# Reading a minibinder's interface with FlgN

The starting design is a 64-residue minibinder whose two helices lie against a largely helical surface of the FlgN protein from Heyndrickxia.

Target sequence: MSAEKLIACLEKLEKLHNSLFKLACEKTEVIKNQDMERLQKMVNEEQAHIRAISALEKEREKCARAFTGSDHPVTVTECIAAASGEERTQLEALRKRLINAVDKLKRQNDLNQMLIYQALQFVNLTLDLIYPKTQPATYAPPSRQPVQAGGKPRFDSKV

Starting design: MKSIDKLLKLLGKLAKSLFNLFEDSEDDEDDEDVKEIIKTIIMSGFINIMIDEEAESSDKQFNQ

Here is the predicted structure of the unmutated complex.
Amino acid sequence: MSAEKLIACLEKLEKLHNSLFKLACEKTEVIKNQDMERLQKMVNEEQAHIRAISALEKEREKCARAFTGSDHPVTVTECIAAASGEERTQLEALRKRLINAVDKLKRQNDLNQMLIYQALQFVNLTLDLIYPKTQPATYAPPSRQPVQAGGKPRFDSKV
Amino acid sequence: MKSIDKLLKLLGKLAKSLFNLFEDSEDDEDDEDVKEIIKTIIMSGFINIMIDEEAESSDKQFNQ
């Protein structure tokens, strides 16, 4: 198989990673602005990108094996070693662009993970304040008198 | 890897907290809005984990 199909597949992978990076940048602002409606829609868009990338990675593996004539999975670096002329130059450039696209996405996604983690920690604290289920009614009660209450406080209860 | 583990641990804790709310909660419309917001943030967290896994796999493929 010629390198044309491999190159086309890699170009599609680059476009999808760049598109997902743009979503990741928007997600940062959406989280900061607490736009939950947009965040929900972004979940669906991100899932669609992940599915498309997964499908193209399987196609890339097939194209790479066909180009090199290999019976095993081969890397883009191995394809470059098997290529010559303009195809090799194109593959080298695509590899560099893909590495950069993945790195940008990973860094932005790492930021979003930290923001989501902070949001979830705030949610957890808020839930403990609004819906206290197993908290003691006061500080350290006497050891032989545990006060455990769910729902509305009923300190006349023996819990 | 550490940040992913922290996120997964917190997601599990909040999922348990939501089950407790379902067991004890009244049929309250404000509770449904809060639960939907929490669900959205949790789903977004799992998506971030999926993207991290895909990016790490792709990085290995292109860097060897």

The binder's first helix follows the target from Q113 to K133. Its second helix runs past target M36, V43 and I50, then sets binder F62 among target V76, L98, I99 and V102. All structures and effects on binding here are computed, not measured.

Each step makes several changes to the running best, initially the starting design, and they carry forward only if predicted binding improves. Residues belong to the binder unless marked as the target's.

## Along the two helices

Step 1. What does L21K/F62I/Q64M do to binding?

Result: Predicted binding is essentially unchanged. K21 keeps the contact with target Y131 and adds a salt bridge to target D128. I62 still touches target L98 and I99 but loses the ring's packing against target V76 and V102. Gains and losses may cancel.

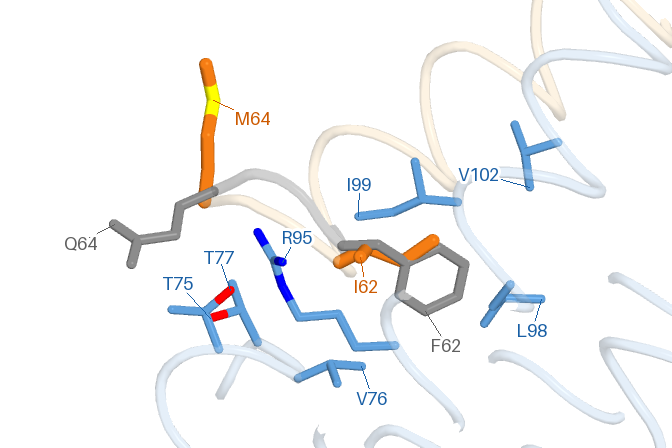
F62I and Q64M near target T75, T77, L98 and I99, with old side chains gray, new ones orange and target residues blue. Dashes in these pictures mark polar contacts in a single prediction; only those that persist from model to model count as bonds in the text.

Step 2. True or false: would L10M/T40D/I42Y/E54D outperform the running best?

Result: False, it is predicted to underperform badly. The variant cannot be placed reliably, so its contacts offer no explanation. One possibility is that D40 brings an unwelcome charge to where threonine rests on target L39 and Q40.

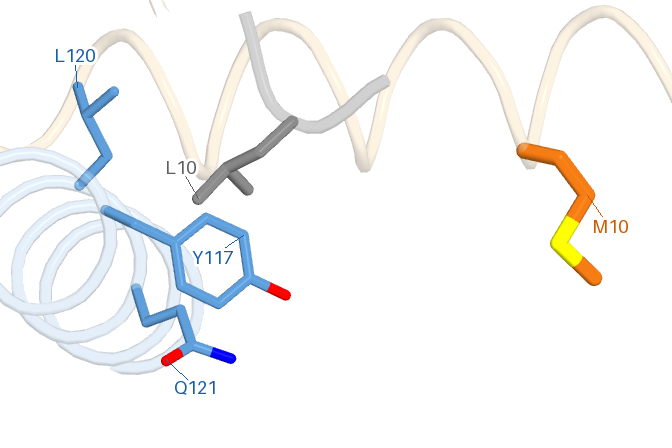
L10M, overlaid on the starting pose, beside target Y117, L120 and Q121.

Step 3. Does N20S/S44L/Q61E compromise binding?

Result: No, it roughly matches the running best in the prediction. L44 trades serine's hydrogen bonding with target K27 for nonpolar contact with target V43 and I116. E61 replaces a hydrogen bond to target R60 with a salt bridge. Position 20 has no lasting partner either way.

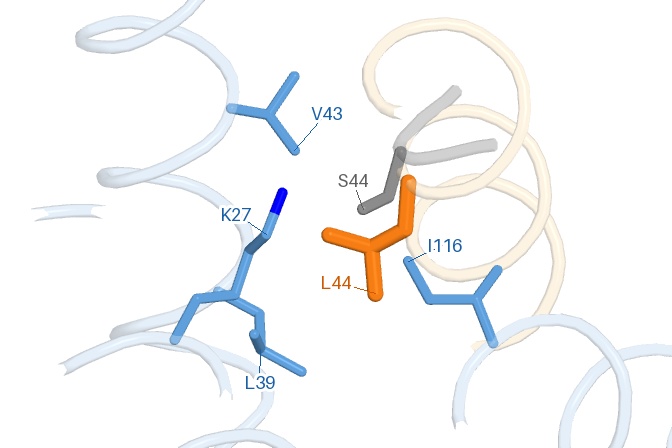
S44L among target K27, L39, V43 and I116.

Step 4. Would one anticipate weaker binding from L10A/L14F/M50Q/F62M?

Result: No, comparable binding is predicted. The small A10 lets go of target L120 and Q121, while the larger F14 adds target V123, perhaps compensating. Q50 only grazes target I50, where methionine packs. M62, flexible and nonpolar, keeps much of the ring's contact, including target V76, L98 and I99.

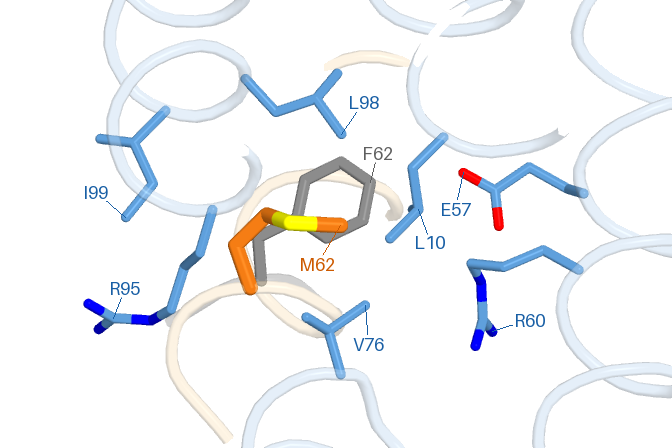
F62M beside target V76, R95, L98 and I99.

Step 5. If we introduce K6H/S44G/M50S/I51L, does binding go down?

Result: Yes, predicted binding drops sharply, and no dependable pose emerges. In the running best, I51 nestles among target L20, E46, I50, L105 and N109. Reshaping it, shrinking M50 and putting flexible glycine into the helix could each contribute.

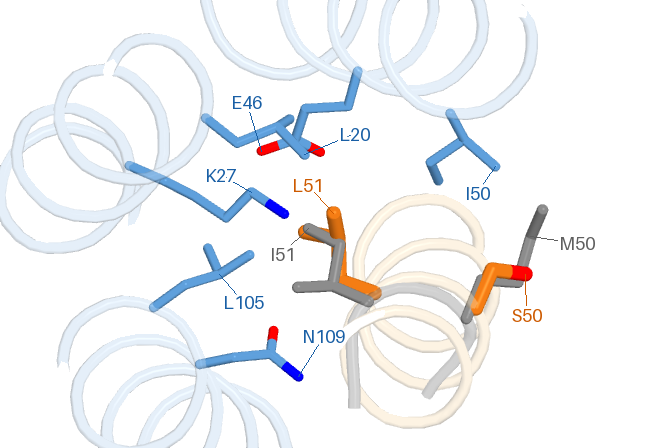
I51L and M50S near target L20, E46, I50, L105 and N109.

Step 6. Should I38V/E54D/Q61I be avoided?

Result: Not necessarily; the set is neutral in the prediction. The shorter V38 keeps target V123 but loses target L127. D54 leaves target I53 and hydrogen-bonds to target H17. I61 gives up the hydrogen bond to target R60, yet still lies against it and adds target E57.

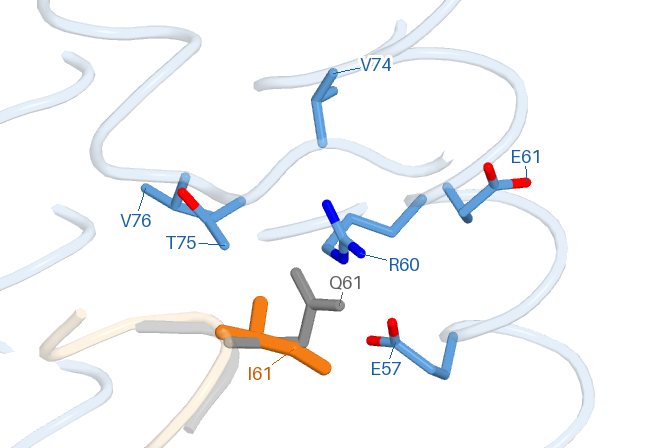
Q61I beside target E57, R60 and V76.

Step 7. How does K6R/K13T/D59F/N63R affect binding?

Result: It leaves modelled binding about where it is. F59 spreads over target V102, D103 and K106, and R6 adds a hydrogen bond to target Y117. Meanwhile T13 loses target N124, and R63 retains target I99. New contacts alone do not guarantee a gain.

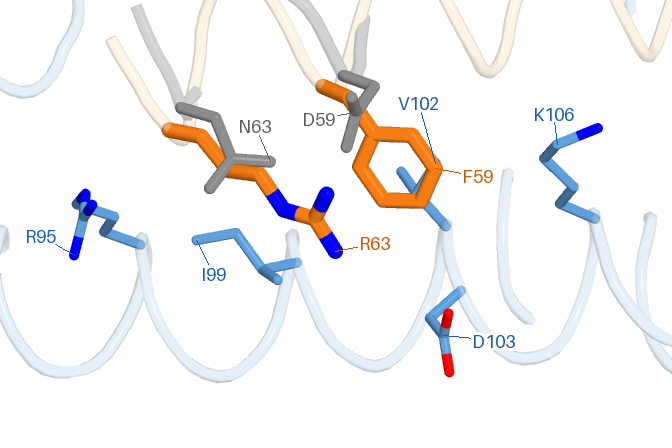
N63R and D59F near target I99, V102, D103 and K106.

## The second helix's central face and its flanks

Step 8. True or false: would N48S/E54R/Q64N beat the running best?

Result: False, the two are predicted to tie. S48 loses asparagine's side-chain hydrogen bonds to target K27 and N109, though its backbone bonds to target N109 and Q113. R54 leans on target I53 just as glutamate does, suggesting that the sign of the charge matters little here.

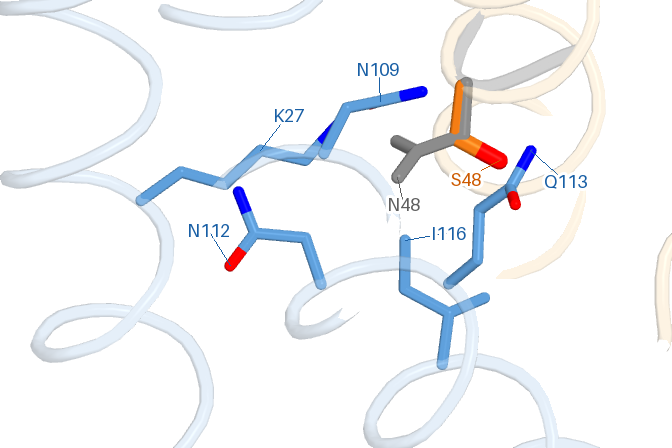
N48S among target K27, N109, N112, Q113 and I116.

Step 9. Does L10N/D24E/I37Q/I51K compromise binding?

Result: Yes, severely, according to the prediction. With no trustworthy pose, the cause is uncertain, but nonpolar side chains facing target L120, M36 and L105 all become polar. Burying lysine's charge in the place of I51 could be especially costly.

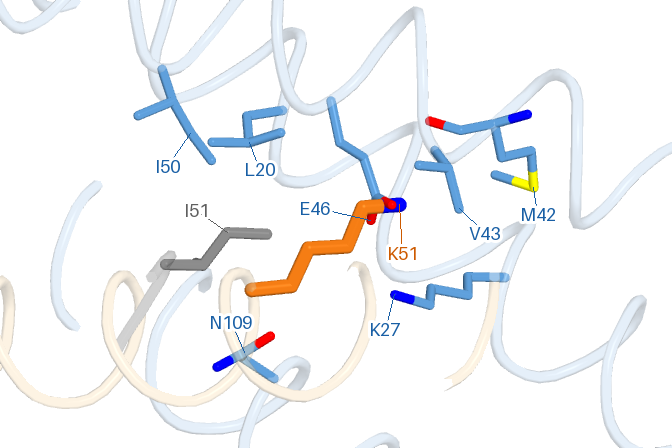
I51K, overlaid on the starting pose, near target L20, E46, I50 and N109.

Step 10. Would one expect L7E/G45P/F62Y to bind less well?

Result: Yes, far weaker binding is expected. Y62 retains the ring's packing and adds a hydrogen bond to target E57, so suspicion falls elsewhere. E7 loses target Q113. P45 touches target I116 and L120, but proline may distort the helix: neighbouring M43 and S44 lose their packing against target V43 and L39.

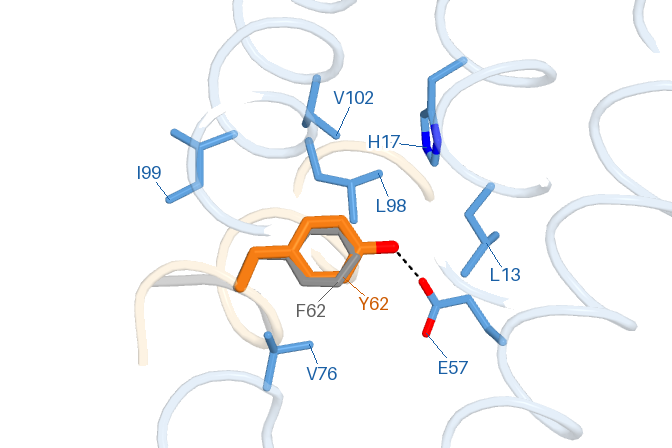
F62Y beside target E57, V76, L98, I99 and V102.

Step 11. If we introduce N20I/I47A/N63L, does binding fall?

Result: Yes, computed binding falls steeply. I47 fits against target V43, E46, Q47 and I50, a surface alanine scarcely reaches, and nearby M43 and M50 also lose contacts. That gap seems the likeliest cause, since I20 stays clear of the target and L63 adds target L98.

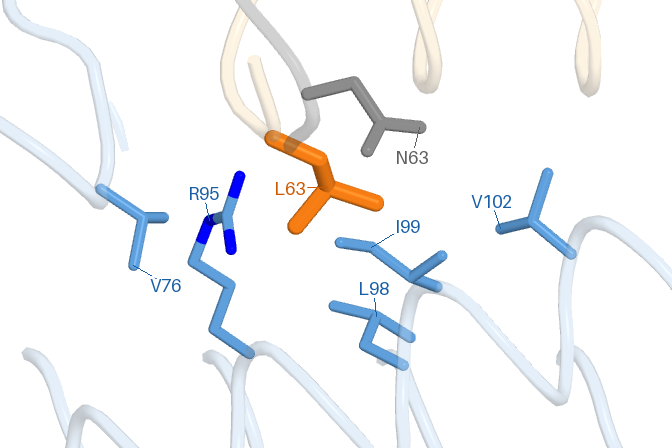
N63L near target R95, L98 and I99.

Step 12. Should S3M/I41L/N48S/E54M be avoided?

Result: No, it boosts predicted binding and becomes the running best. M3 reaches target M114 and Y117, which serine does not. L41 adds target A119, and M54 adds target I50 while keeping target I53. S48 behaves as in step 8. Broader nonpolar packing plausibly explains the gain, although no single change is isolated.

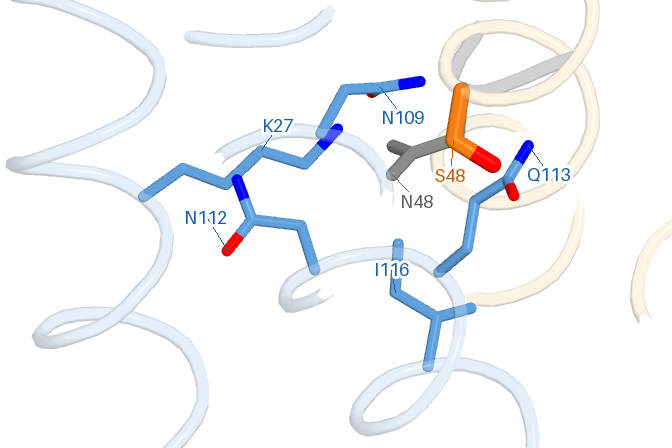
N48S with target K27, N109, N112, Q113 and I116.

Step 13. What does L41Y/I51V/Q64T do to this new running best?

Result: Predicted binding stays much the same. The larger Y41 adds target L39 and V123. V51 loses target L20 and E46 but holds target I50, L105 and N109. Valine's isoleucine-like branching may suffice, or the tyrosine may offset a loss. Position 64 remains peripheral.

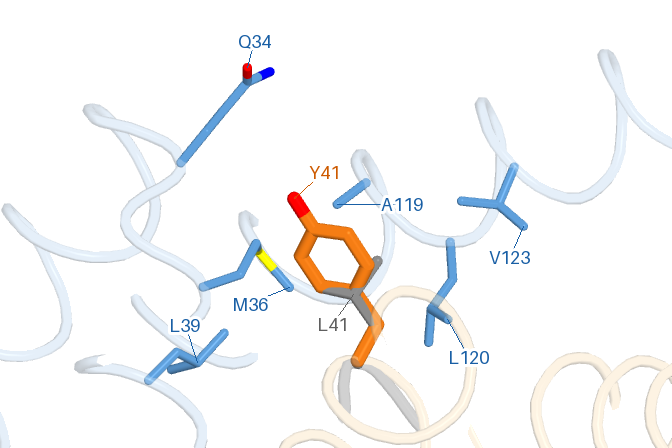
L41Y among target M36, L39, A119, L120 and V123.

Step 14. True or false: would L7E/I47L/M54F/F62A outperform the running best?

Result: False, it is predicted to fall far short, and the binder shifts. E7 leaves target Q113 and Y117, L47 loses target E46 and I50, and F54 loses target I53. A62 no longer packs against target V76, L98 or V102. With losses so widespread, blame cannot be assigned to one change.

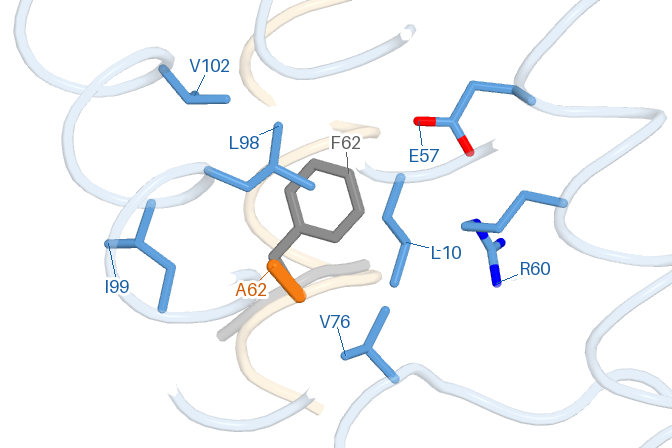
F62A beside target V76, L98, I99 and V102.

Step 15. Does V34F/S44A/S48L compromise binding?

Result: No, it is a predicted improvement, and all three changes carry forward. L48 extends its packing from target Q113 to target N112 and I116, where a larger nonpolar side chain may fill space that serine leaves open. F34 reaches target T126 and L127, unlike valine. A44 keeps target L39 without the hydrogen bond to target K27.

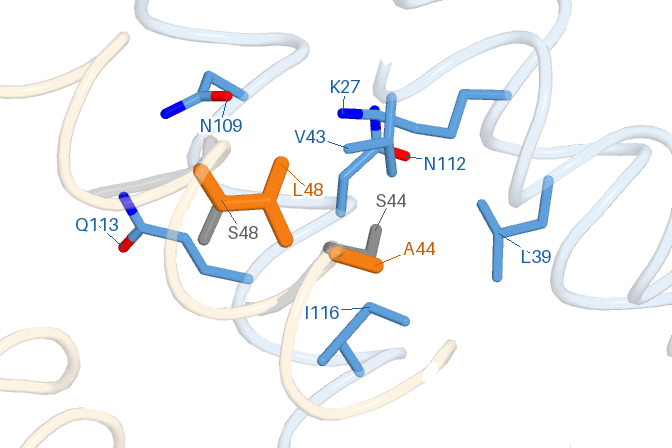
S48L and S44A near target K27, L39, N112, Q113 and I116.

Step 16. Would one anticipate weaker binding from I4N/F34V/A44S?

Result: No, similar binding is predicted. V34 gives up the ring's contacts, S44 regains its hydrogen bond to target K27, and N4 forms one to target Q113. Undoing two of the previous changes costs little, which points toward L48 as the important one, though N4 could mask a loss.

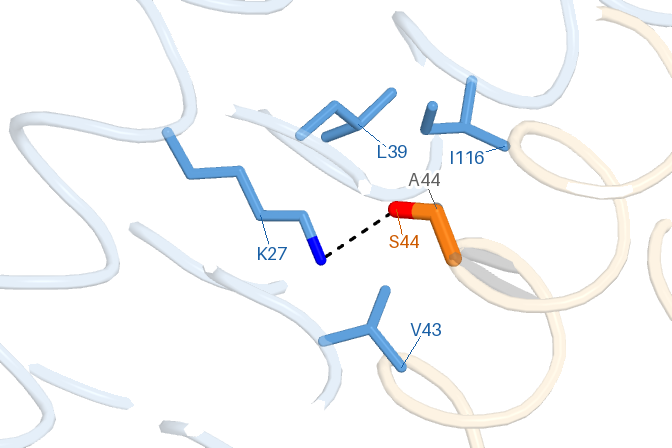
A44S among target K27, L39, V43 and I116.

## The outer reaches of the interface

Step 17. If we introduce D52A/Q61E/F62V, does binding go down?

Result: Yes, modelled binding drops a long way, and the pose moves. A52 removes a negative charge near target D110, but V62 loses hold of the target, and E61 leaves target R60 to sit near the like-charged target E57. Since Q61E is tolerated in step 3, valine's short reach is a reasonable suspect.

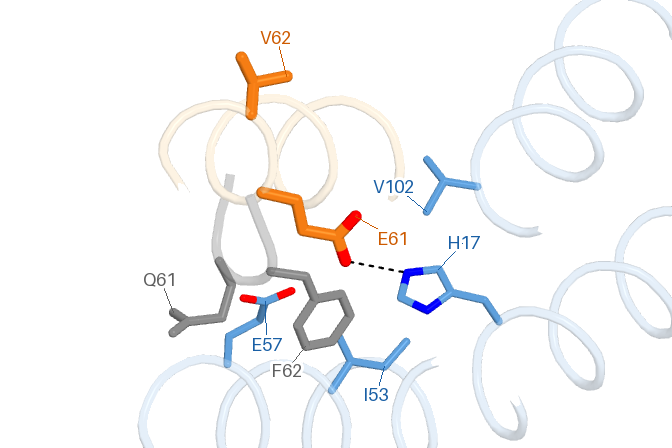
Q61E and F62V, with the earlier binder overlaid on the variant's pose, near target H17, I53, E57 and V102.

Step 18. Should K6F/K13L/E56N be avoided?

Result: Yes, predicted binding drops. F6 loses target Y117, L13 cannot keep lysine's hydrogen bond to target N124, and N56 turns a salt bridge with target K106 into a hydrogen bond. Extra hydrophobicity seems of little use when it finds no partner.

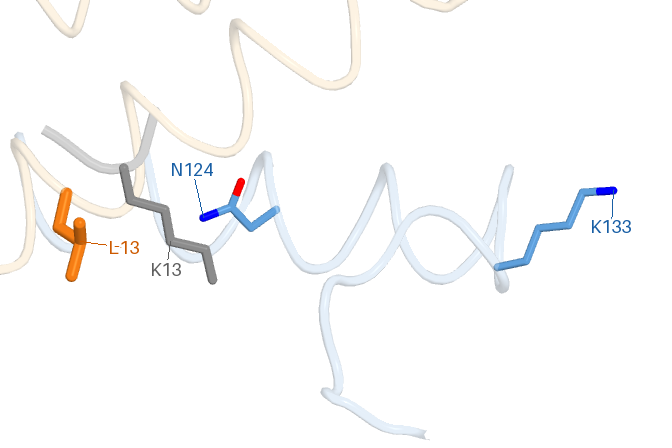
K13L beside target N124 and K133.

Step 19. What does L11P/F34H/I47V do to binding?

Result: It impairs predicted binding. P11 contacts target N124 instead of target L120, and L7 loses target Q113 and Y117, consistent with proline disturbing the first helix. H34 gives up target T126 and L127, while the shorter V47 misses target I50. Any of these may contribute.

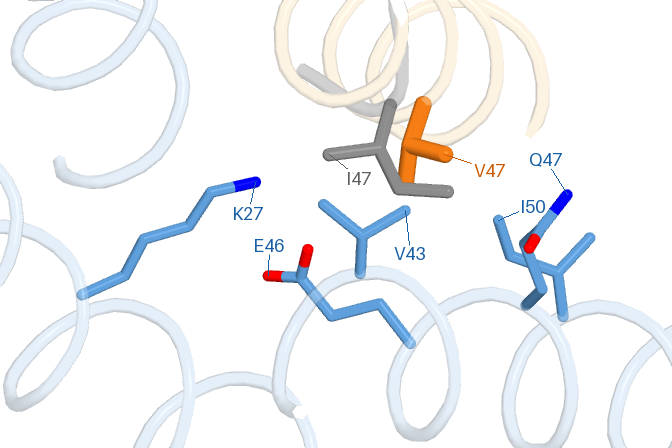
I47V among target V43, E46, Q47 and I50.

## The whole interface

The best design comes from step 15. It carries S3M/V34F/I41L/S44A/N48L/E54M and is predicted to bind far better than the start, with a confidently modelled interface.

Final design: MKMIDKLLKLLGKLAKSLFNLFEDSEDDEDDEDFKEIIKTLIMAGFILIMIDEMAESSDKQFNQ

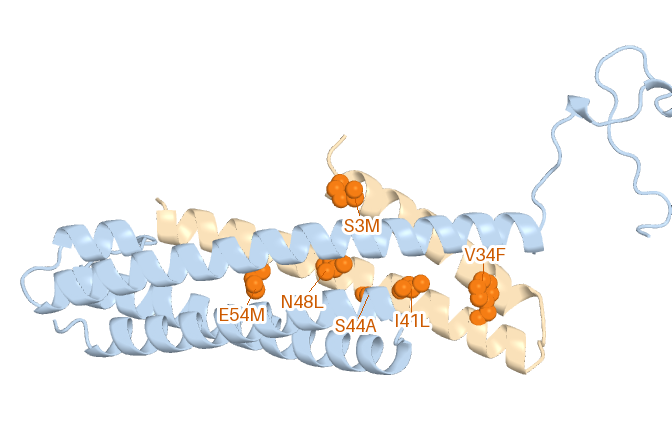
The final complex, with the target pale blue, the binder pale orange and side chains that differ from the start as orange spheres.

The predictions favor a long nonpolar face on the second helix, though grouped changes make each preference an inference. Isoleucine suits position 47, against target V43 and I50, and every variant replacing it fares worse. Position 51 accepts isoleucine or valine beside target L105. Position 62 appears to need a sizeable nonpolar side chain near target L98: phenylalanine, methionine or isoleucine.

Predicted gains come with added packing, notably L48 against target I116, along with M3, L41 and M54. On the first helix, the predictions favor keeping L7 and L11 against target Y117 and L120. Positions 34, 44 and 61 appear more forgiving.

The changes to avoid are those that accompany predicted losses: proline or glycine introduced within a helix, charge at positions 7, 40 or 51, and small side chains at 47 or 62.